Substitutions in a minibinder against a Marinifilaceae phosphatase–NAD+ kinase fusion protein

The target is a DSP-PTPase phosphatase fused to an NAD+ kinase domain-containing protein from Marinifilaceae, possibly represented here by a single domain: MKTPIIALMLSLILAFSSQAKNKTVKADSVEIIKDFNSAFKYQNYYISAQPSLEALRWYKSQGVRKIVNLRTEKENQDFATYAYNEENMASELGLDYHNLPIGGNKDYTPENLEAFAKLLEGKEKLLIHCRSAGRVTNVLMAYLIQYKGYSANEAARVGRKLKFALPFEKMLGKEISLEIND

The starting design is a 63-residue minibinder: QLILRIVKTAKNGNQAHFAYDHEKEEVRIELRYASGKREIFEYKDISIERAYKIYEELYNEIR

Folding the sequences together gives this model.
Amino acid sequence: MKTPIIALMLSLILAFSSQAKNKTVKADSVEIIKDFNSAFKYQNYYISAQPSLEALRWYKSQGVRKIVNLRTEKENQDFATYAYNEENMASELGLDYHNLPIGGNKDYTPENLEAFAKLLEGKEKLLIHCRSAGRVTNVLMAYLIQYKGYSANEAARVGRKLKFALPFEKMLGKEISLEIND
Amino acid sequence: QLILRIVKTAKNGNQAHFAYDHEKEEVRIELRYASGKREIFEYKDISIERAYKIYEELYNEIR
């Protein structure tokens, strides 16, 4: 009689403890990567401006397996003219390269948010970048709200530690309200 | 109806309210001073990027 009661109570305590730790996310866990231009780490996401070749090698050394580039085809072609072909260099490094073009406000759509979310499925480390980290910050904020259960204010606290310039609530298809206290 | 609303509150108690209507491409900005004074700025045919820049400049003047 004594052993079954104790074992049951221990199982309930362990189950409650496990459930209580779920979904804790803190905006103050954003890390600045000082060696690279507008580069950050948040959870498994590396977020940056256009990486240099040195940065790509460094990301690989950190266990990054995937690149999500939000720059347009024209931007990528222009960059390849004066710098390097990112898709080719990613292939040489064994990184899984994806281009999801977002060129301006018209591209902040629910369809592009869904495509972005599919690329972020799982827990692998990945680099997400654009030209100046602004577009990736906005799309990541929408993703955190829609797919990770963040409130608009929680997502904005993360985005403000990145390159928050504009939230693009059009991806969410609903009104968004933000409160910011200095 | 896709409206982005932002309220910034400064340490001095002044507030700046922002409401951008994506369908109309219009913004309403309201500065609410701790004194009770209010100022309203409205712009039509404006991009959200330009509207937000104006909003940040106005907020910086009152914080």

Residues numbered up to 63 belong to the binder, and those above 100 to the target. The binder's first strand pairs with the target's C-terminal strand through backbone hydrogen bonds to Ile176, Leu178, Ile180 and Asp182. Its helix rests against Leu166, in a neighboring target loop, and reaches Asp182. All structures and binding outcomes here are computed, not measured. Each variant is compared with the parent sequence, the best design up to that point.

1. R5V, I6W and K8L alter the first strand, where Arg5 forms a salt bridge with Glu175, Ile6 packs against Leu178, and Lys8 lies on Ile180. The variant scores below the parent, and no reliable pose emerges. Tryptophan may be too bulky beside Leu178, although the lost salt bridge or Leu8 could also contribute.

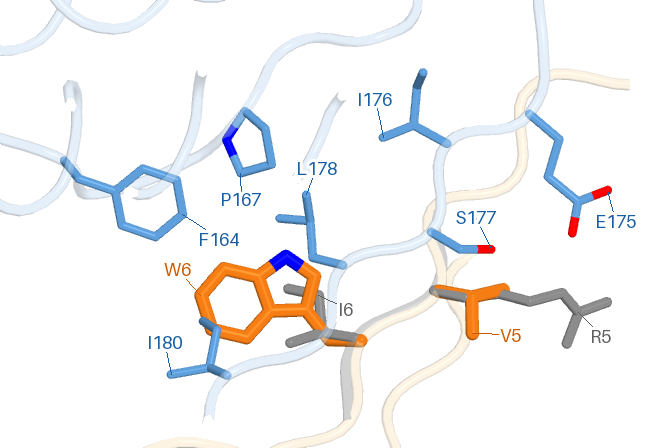
R5V and I6W, overlaid on the parent's pose near Glu175, Ser177 and Leu178, with old side chains gray, new ones orange and target residues blue. Here and below, any dashes link polar atoms that lie close in one sampled model; the text follows the consensus of the predictions, so the two can differ.

2. I3P, V7I and H22T are combined. Ile3 touches Glu175 and makes a backbone hydrogen bond with Ile176, Val7 pairs with Leu178 and Ile180, and His22 hydrogen-bonds to Glu169. Predicted binding is reduced, and the binder's placement is uncertain. Proline has no backbone NH to donate, and threonine may not reach Glu169, but these effects cannot be separated.

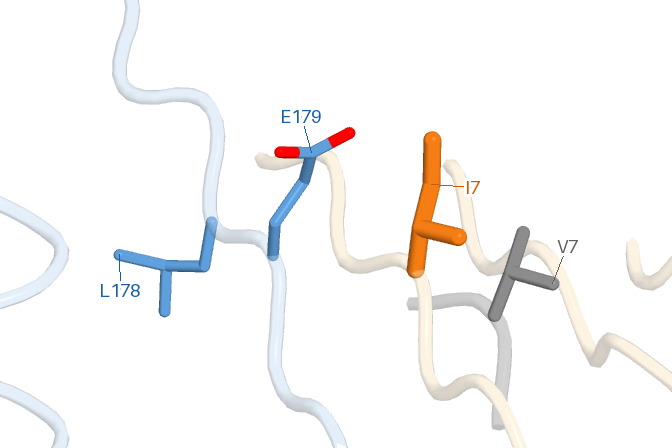
V7I beside target Leu178 and Glu179.

3. V7I is tested alone, at a position that meets Leu178 and Ile180 through its backbone. Predicted binding is essentially unchanged. Ile7 keeps both hydrogen bonds, as expected of another β-branched residue, although Ile3 loses touch with Glu175. The preceding loss therefore probably involves I3P or H22T.

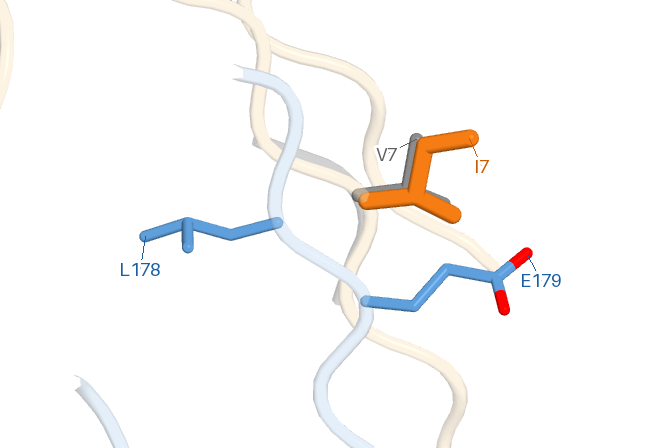
V7I with target Leu178 and Glu179.

4. Y52L replaces a helix tyrosine that packs against Leu166. The calculation disfavors the variant and finds no dependable binding mode. Leucine is hydrophobic but shorter, which suggests that this patch needs the reach or broad face of the ring.

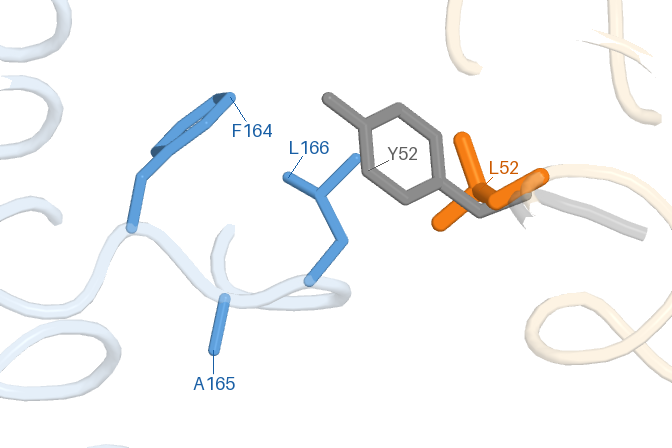
Y52L near target Phe164, Ala165 and Leu166.

5. L2I, R5L and E49K change the residues that contact Gly173 and Lys174, form the salt bridge with Glu175, and hydrogen-bond to Asn105, respectively. The variant scores about level with the parent. Leu5 retains the backbone pairing and packs against Glu175 and Ser177, while Ile2 and Lys49 only graze the target. The salt bridge and the Asn105 bond both appear dispensable.

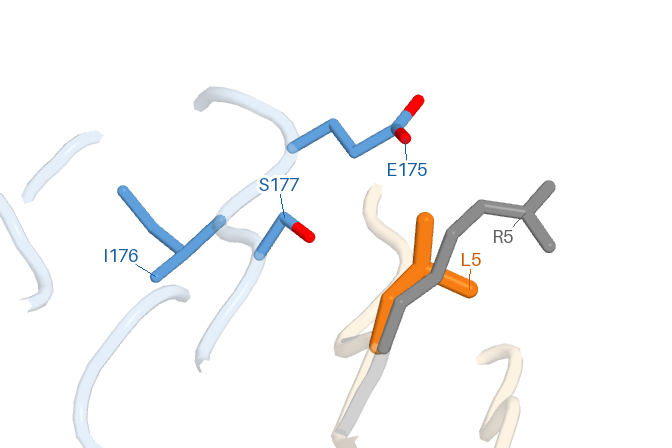
R5L alongside target Glu175, Ile176 and Ser177.

6. L4V, E49K and Y59D are made together. Leu4 sits against Glu169 and Ile176, Glu49 bonds to Asn105, and Tyr59 both packs against and hydrogen-bonds to Asp182. This is a poorer predicted binder, without a well-defined pose. Since E49K was tolerated in variant 5, the likelier causes are reduced packing by Val4 and repulsion between Asp59 and Asp182.

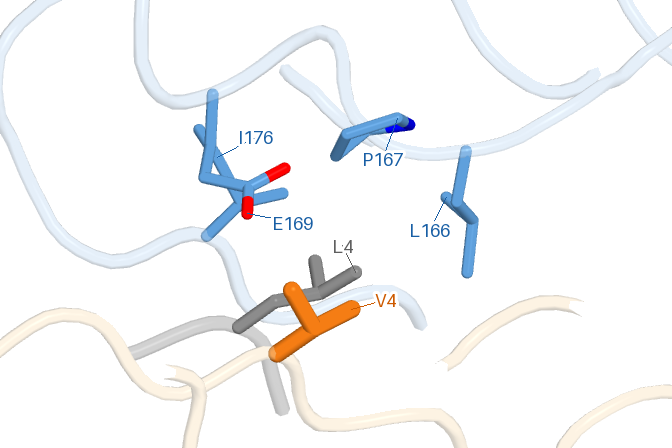
L4V among target Leu166, Pro167, Glu169 and Ile176.

7. A10I enlarges a first-strand residue that only brushes Asp182. The variant is inferior by the score and cannot be placed reliably. So faint a contact does not explain the loss, though a branched side chain may crowd the end of the strand.

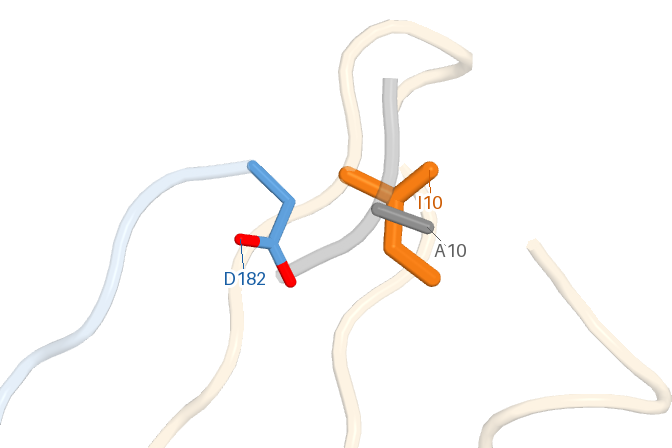
A10I next to target Asp182.

8. I6V, I48N and E49Q affect the contacts with Leu178, Leu166 and Asn105, respectively. Predicted binding is reduced, and no convincing complex forms. Valine may cover Leu178 less fully, and asparagine brings a polar amide to Leu166, but no substitution is isolated.

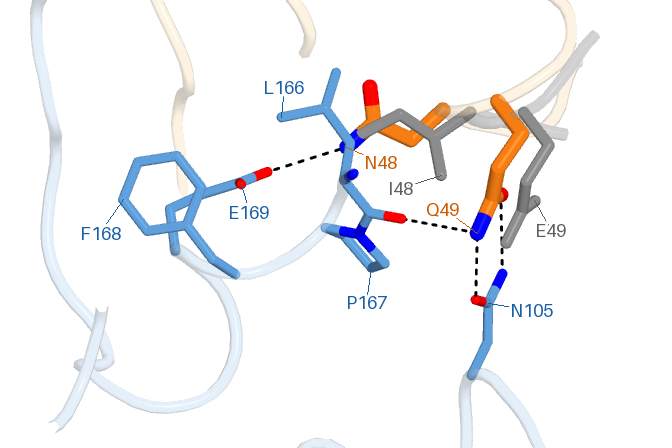
I48N and E49Q near target Asn105, Leu166 and Glu169.

9. Y52K puts a charged, flexible chain in place of the ring on Leu166. It scores below the parent and leaves the pose unresolved. With both leucine and lysine disfavored, aromatic packing is the simplest explanation for the preference for Tyr52.

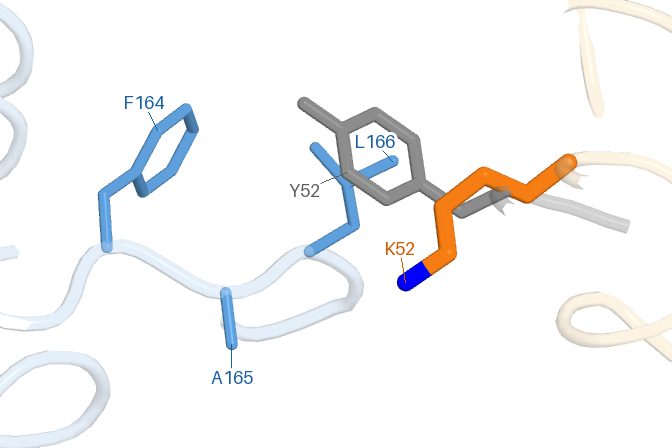
Y52K beside target Phe164, Ala165 and Leu166.

10. L4W, T9N and K11Y span the first strand and the following loop. Leu4 contacts Glu169 and Ile176, Thr9 pairs with Ile180 and Asp182, and Lys11 lies against Asp182. The combination is disfavored by the calculation, with no trustworthy pose. Tryptophan may overfill the space around Leu4, asparagine suits strands less than threonine does, and tyrosine removes a positive charge near Asp182. Any of these could be responsible.

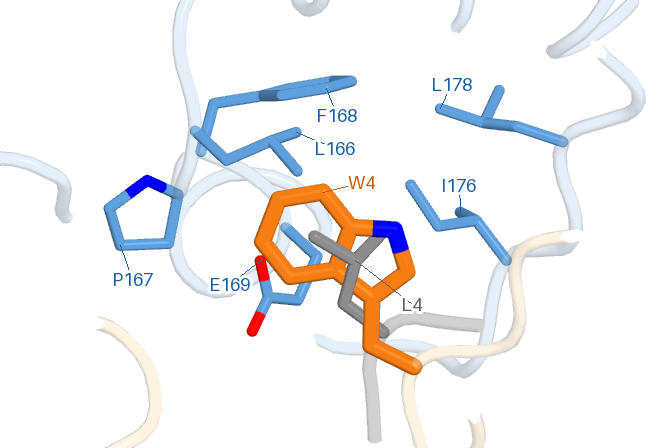
L4W among target Leu166, Glu169, Ile176 and Leu178.

11. Y59L exchanges the tyrosine that packs against and hydrogen-bonds to Asp182. The result is a poorer predicted binder whose position is uncertain. Leucine offers neither the hydroxyl nor the ring, so one or both probably help secure the target's C-terminus.

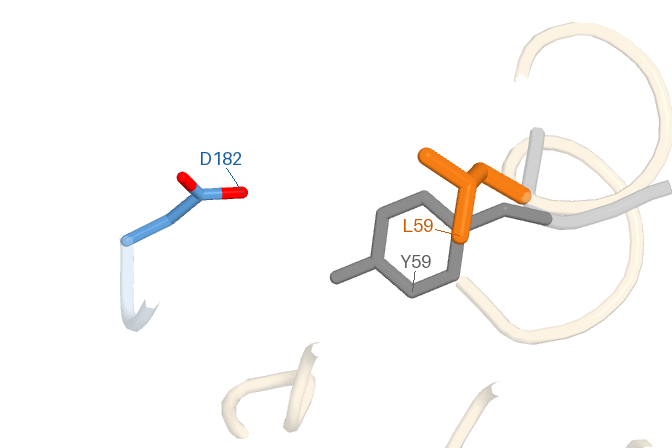
Y59L near target Asp182.

12. L2P, K8Y and I48S replace residues that rest on Gly173 and Lys174, on Ile180, and on Leu166, respectively. Predicted binding is improved, and the variant becomes the parent sequence. Pro2 contacts Lys174 and Glu175, Tyr8 lies on Ile180, and Ser48 still touches Leu166, now joined by Phe18. Ile3 loses its Glu175 contact and its backbone bond to Ile176. An aromatic cover for Ile180 or a stiffer N-terminus could explain the gain, but the credit cannot be assigned.

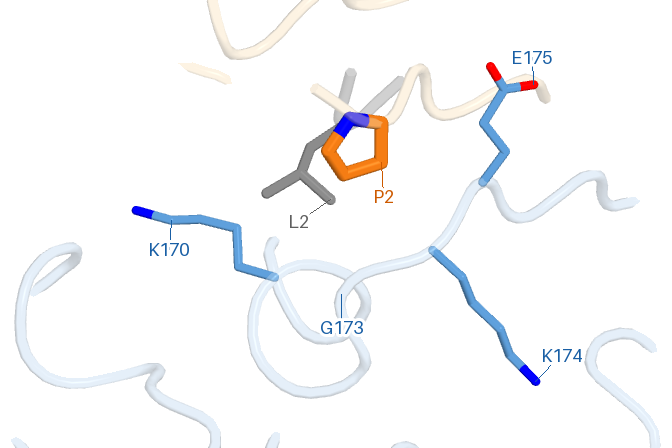
L2P near target Lys170, Gly173, Lys174 and Glu175.

13. D21E lengthens a second-strand residue that has no persistent target contact. Predicted binding is about the same, and the parent is retained. Glu21 also stays clear of the target, consistent with a conservative change outside the interface. Elsewhere, Ile3 regains its bond to Ile176 and Pro2 leaves Glu175.

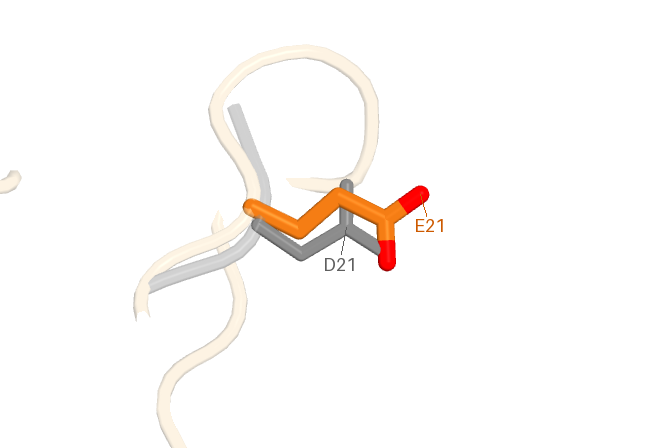
D21E, with no target residue near enough to draw.

14. I3P is tested alone, now that Ile3 only skims Glu175 and Ile176. The variant scores far above the parent and is carried forward. Pro3 touches the target just as lightly. Gln1 gains a contact with Lys170, Arg5 loses one with Ser177, and Arg63 approaches the like-charged Arg160. These shifts hardly explain so large a gain, which may instead come from consecutive prolines ordering the N-terminus. Variant 2 also contained I3P, but it included H22T and its parent still used the Ile3 backbone bond.

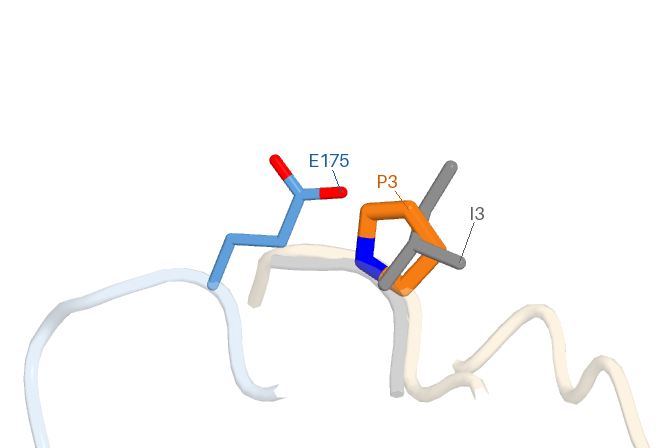
I3P beside target Glu175.

15. A19V alters a second-strand position with no lasting target contact. The variant is superior by the score and becomes the new parent. Val19 makes no steady contact either, so the interface offers no explanation. Valine's preference for β-strands may stabilize the binder's own sheet.

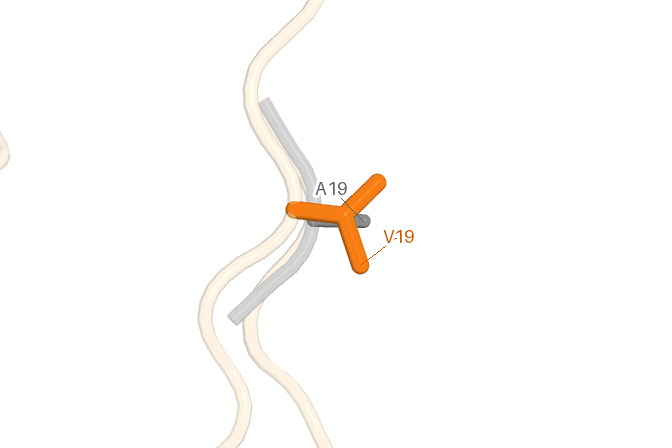
A19V, with no target residue within drawing range.

16. K11G removes the loop side chain that lies against Asp182. Predicted binding is reduced. Gly11 makes a backbone hydrogen bond to Asp182, and Gln1 gains bonds to the target backbone. However, Tyr59 loses its bond to Asp182, and the contacts of Tyr8 with Arg160 and Thr9 with Asn181 disappear. A more flexible, uncharged loop probably loosens this end of the interface.

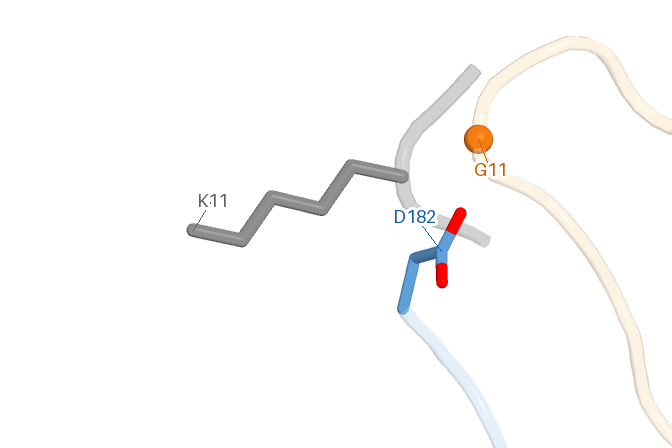
K11G next to target Asp182.

17. P3M, Y59W and R63N change the proline skimming Glu175 and Ile176, the tyrosine bonded to Asp182, and the arginine near Arg160. The variant is a far poorer predicted binder. Met3 restores the backbone bond to Ile176, while Trp59 packs against Ile180 instead of bonding to Asp182, and Asn63 only grazes Asp182. Tyr8 shifts from Arg160 to Asp182, and the Gln1–Lys170 and Thr9–Asn181 contacts are lost. Given variants 11 and 14, giving up Tyr59 and Pro3 plausibly contributes.

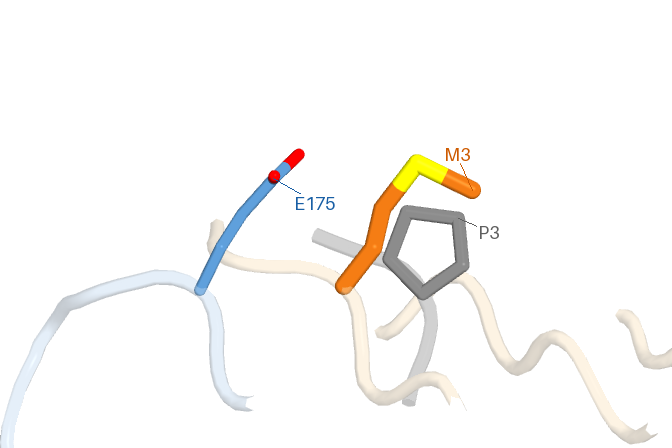
P3M beside target Glu175.

18. R5F, F18Y and R63E are combined. Arg5 pairs with Leu178 through its backbone, Phe18 packs against Leu166, and Arg63 lies near Arg160. The calculation disfavors the variant. Phe5 adds contacts with Glu175, Ile176 and Ser177, but Tyr18 barely reaches Leu166 and Ser48 leaves it. Glu63 trades one like-charged neighbor for another, Asp182, and the Tyr8–Arg160 and Thr9–Asn181 contacts are lost. Thinner coverage of Leu166 and acidic repulsion are both possible causes.

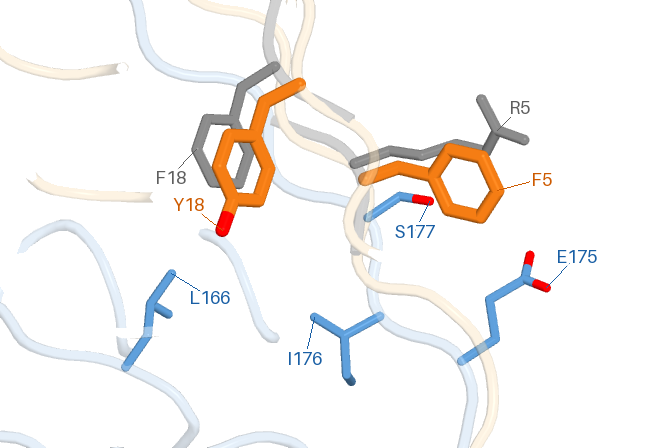
R5F and F18Y with target Leu166, Glu175, Ile176 and Ser177.

The best design is variant 15, which carries L2P, I3P, K8Y, A19V and I48S: QPPLRIVYTAKNGNQAHFVYDHEKEEVRIELRYASGKREIFEYKDISSERAYKIYEELYNEIR

It scores far above the starting design, and its interface is predicted with confidence.

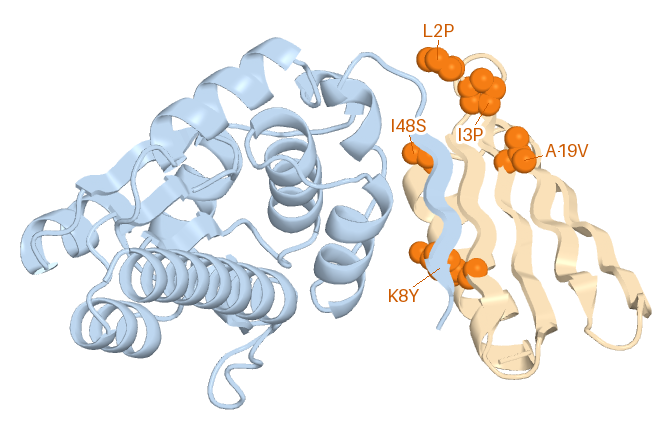
The final complex, with the target pale blue, the binder pale orange and the substituted side chains as orange spheres.

For this target, the predictions favor a binder strand that pairs through positions 5, 7 and 9 with Leu178, Ile180 and Asp182. Its side chains supply hydrophobic cover: Leu4 on Leu166 and Ile176, Ile6 on Leu178, and Tyr8 on Ile180 and Arg160. The Phe164–Leu166 patch appears to want an aromatic residue at 52, with Phe18 alongside, whereas serine suffices at 48. Asp182 is best served by the ring and hydroxyl of Tyr59, with Lys11 nearby. His22 bonds to Glu169, although its contribution is not isolated. Proline at 3, following Pro2, and valine at 19 are favored, probably for shaping the binder itself.

The calculations argue against leucine or lysine at 52, leucine at 59, isoleucine at 10 and glycine at 11. Less certainly, since the evidence comes from combined substitutions, they discourage resizing positions 4 and 6 or placing acidic residues near Asp182.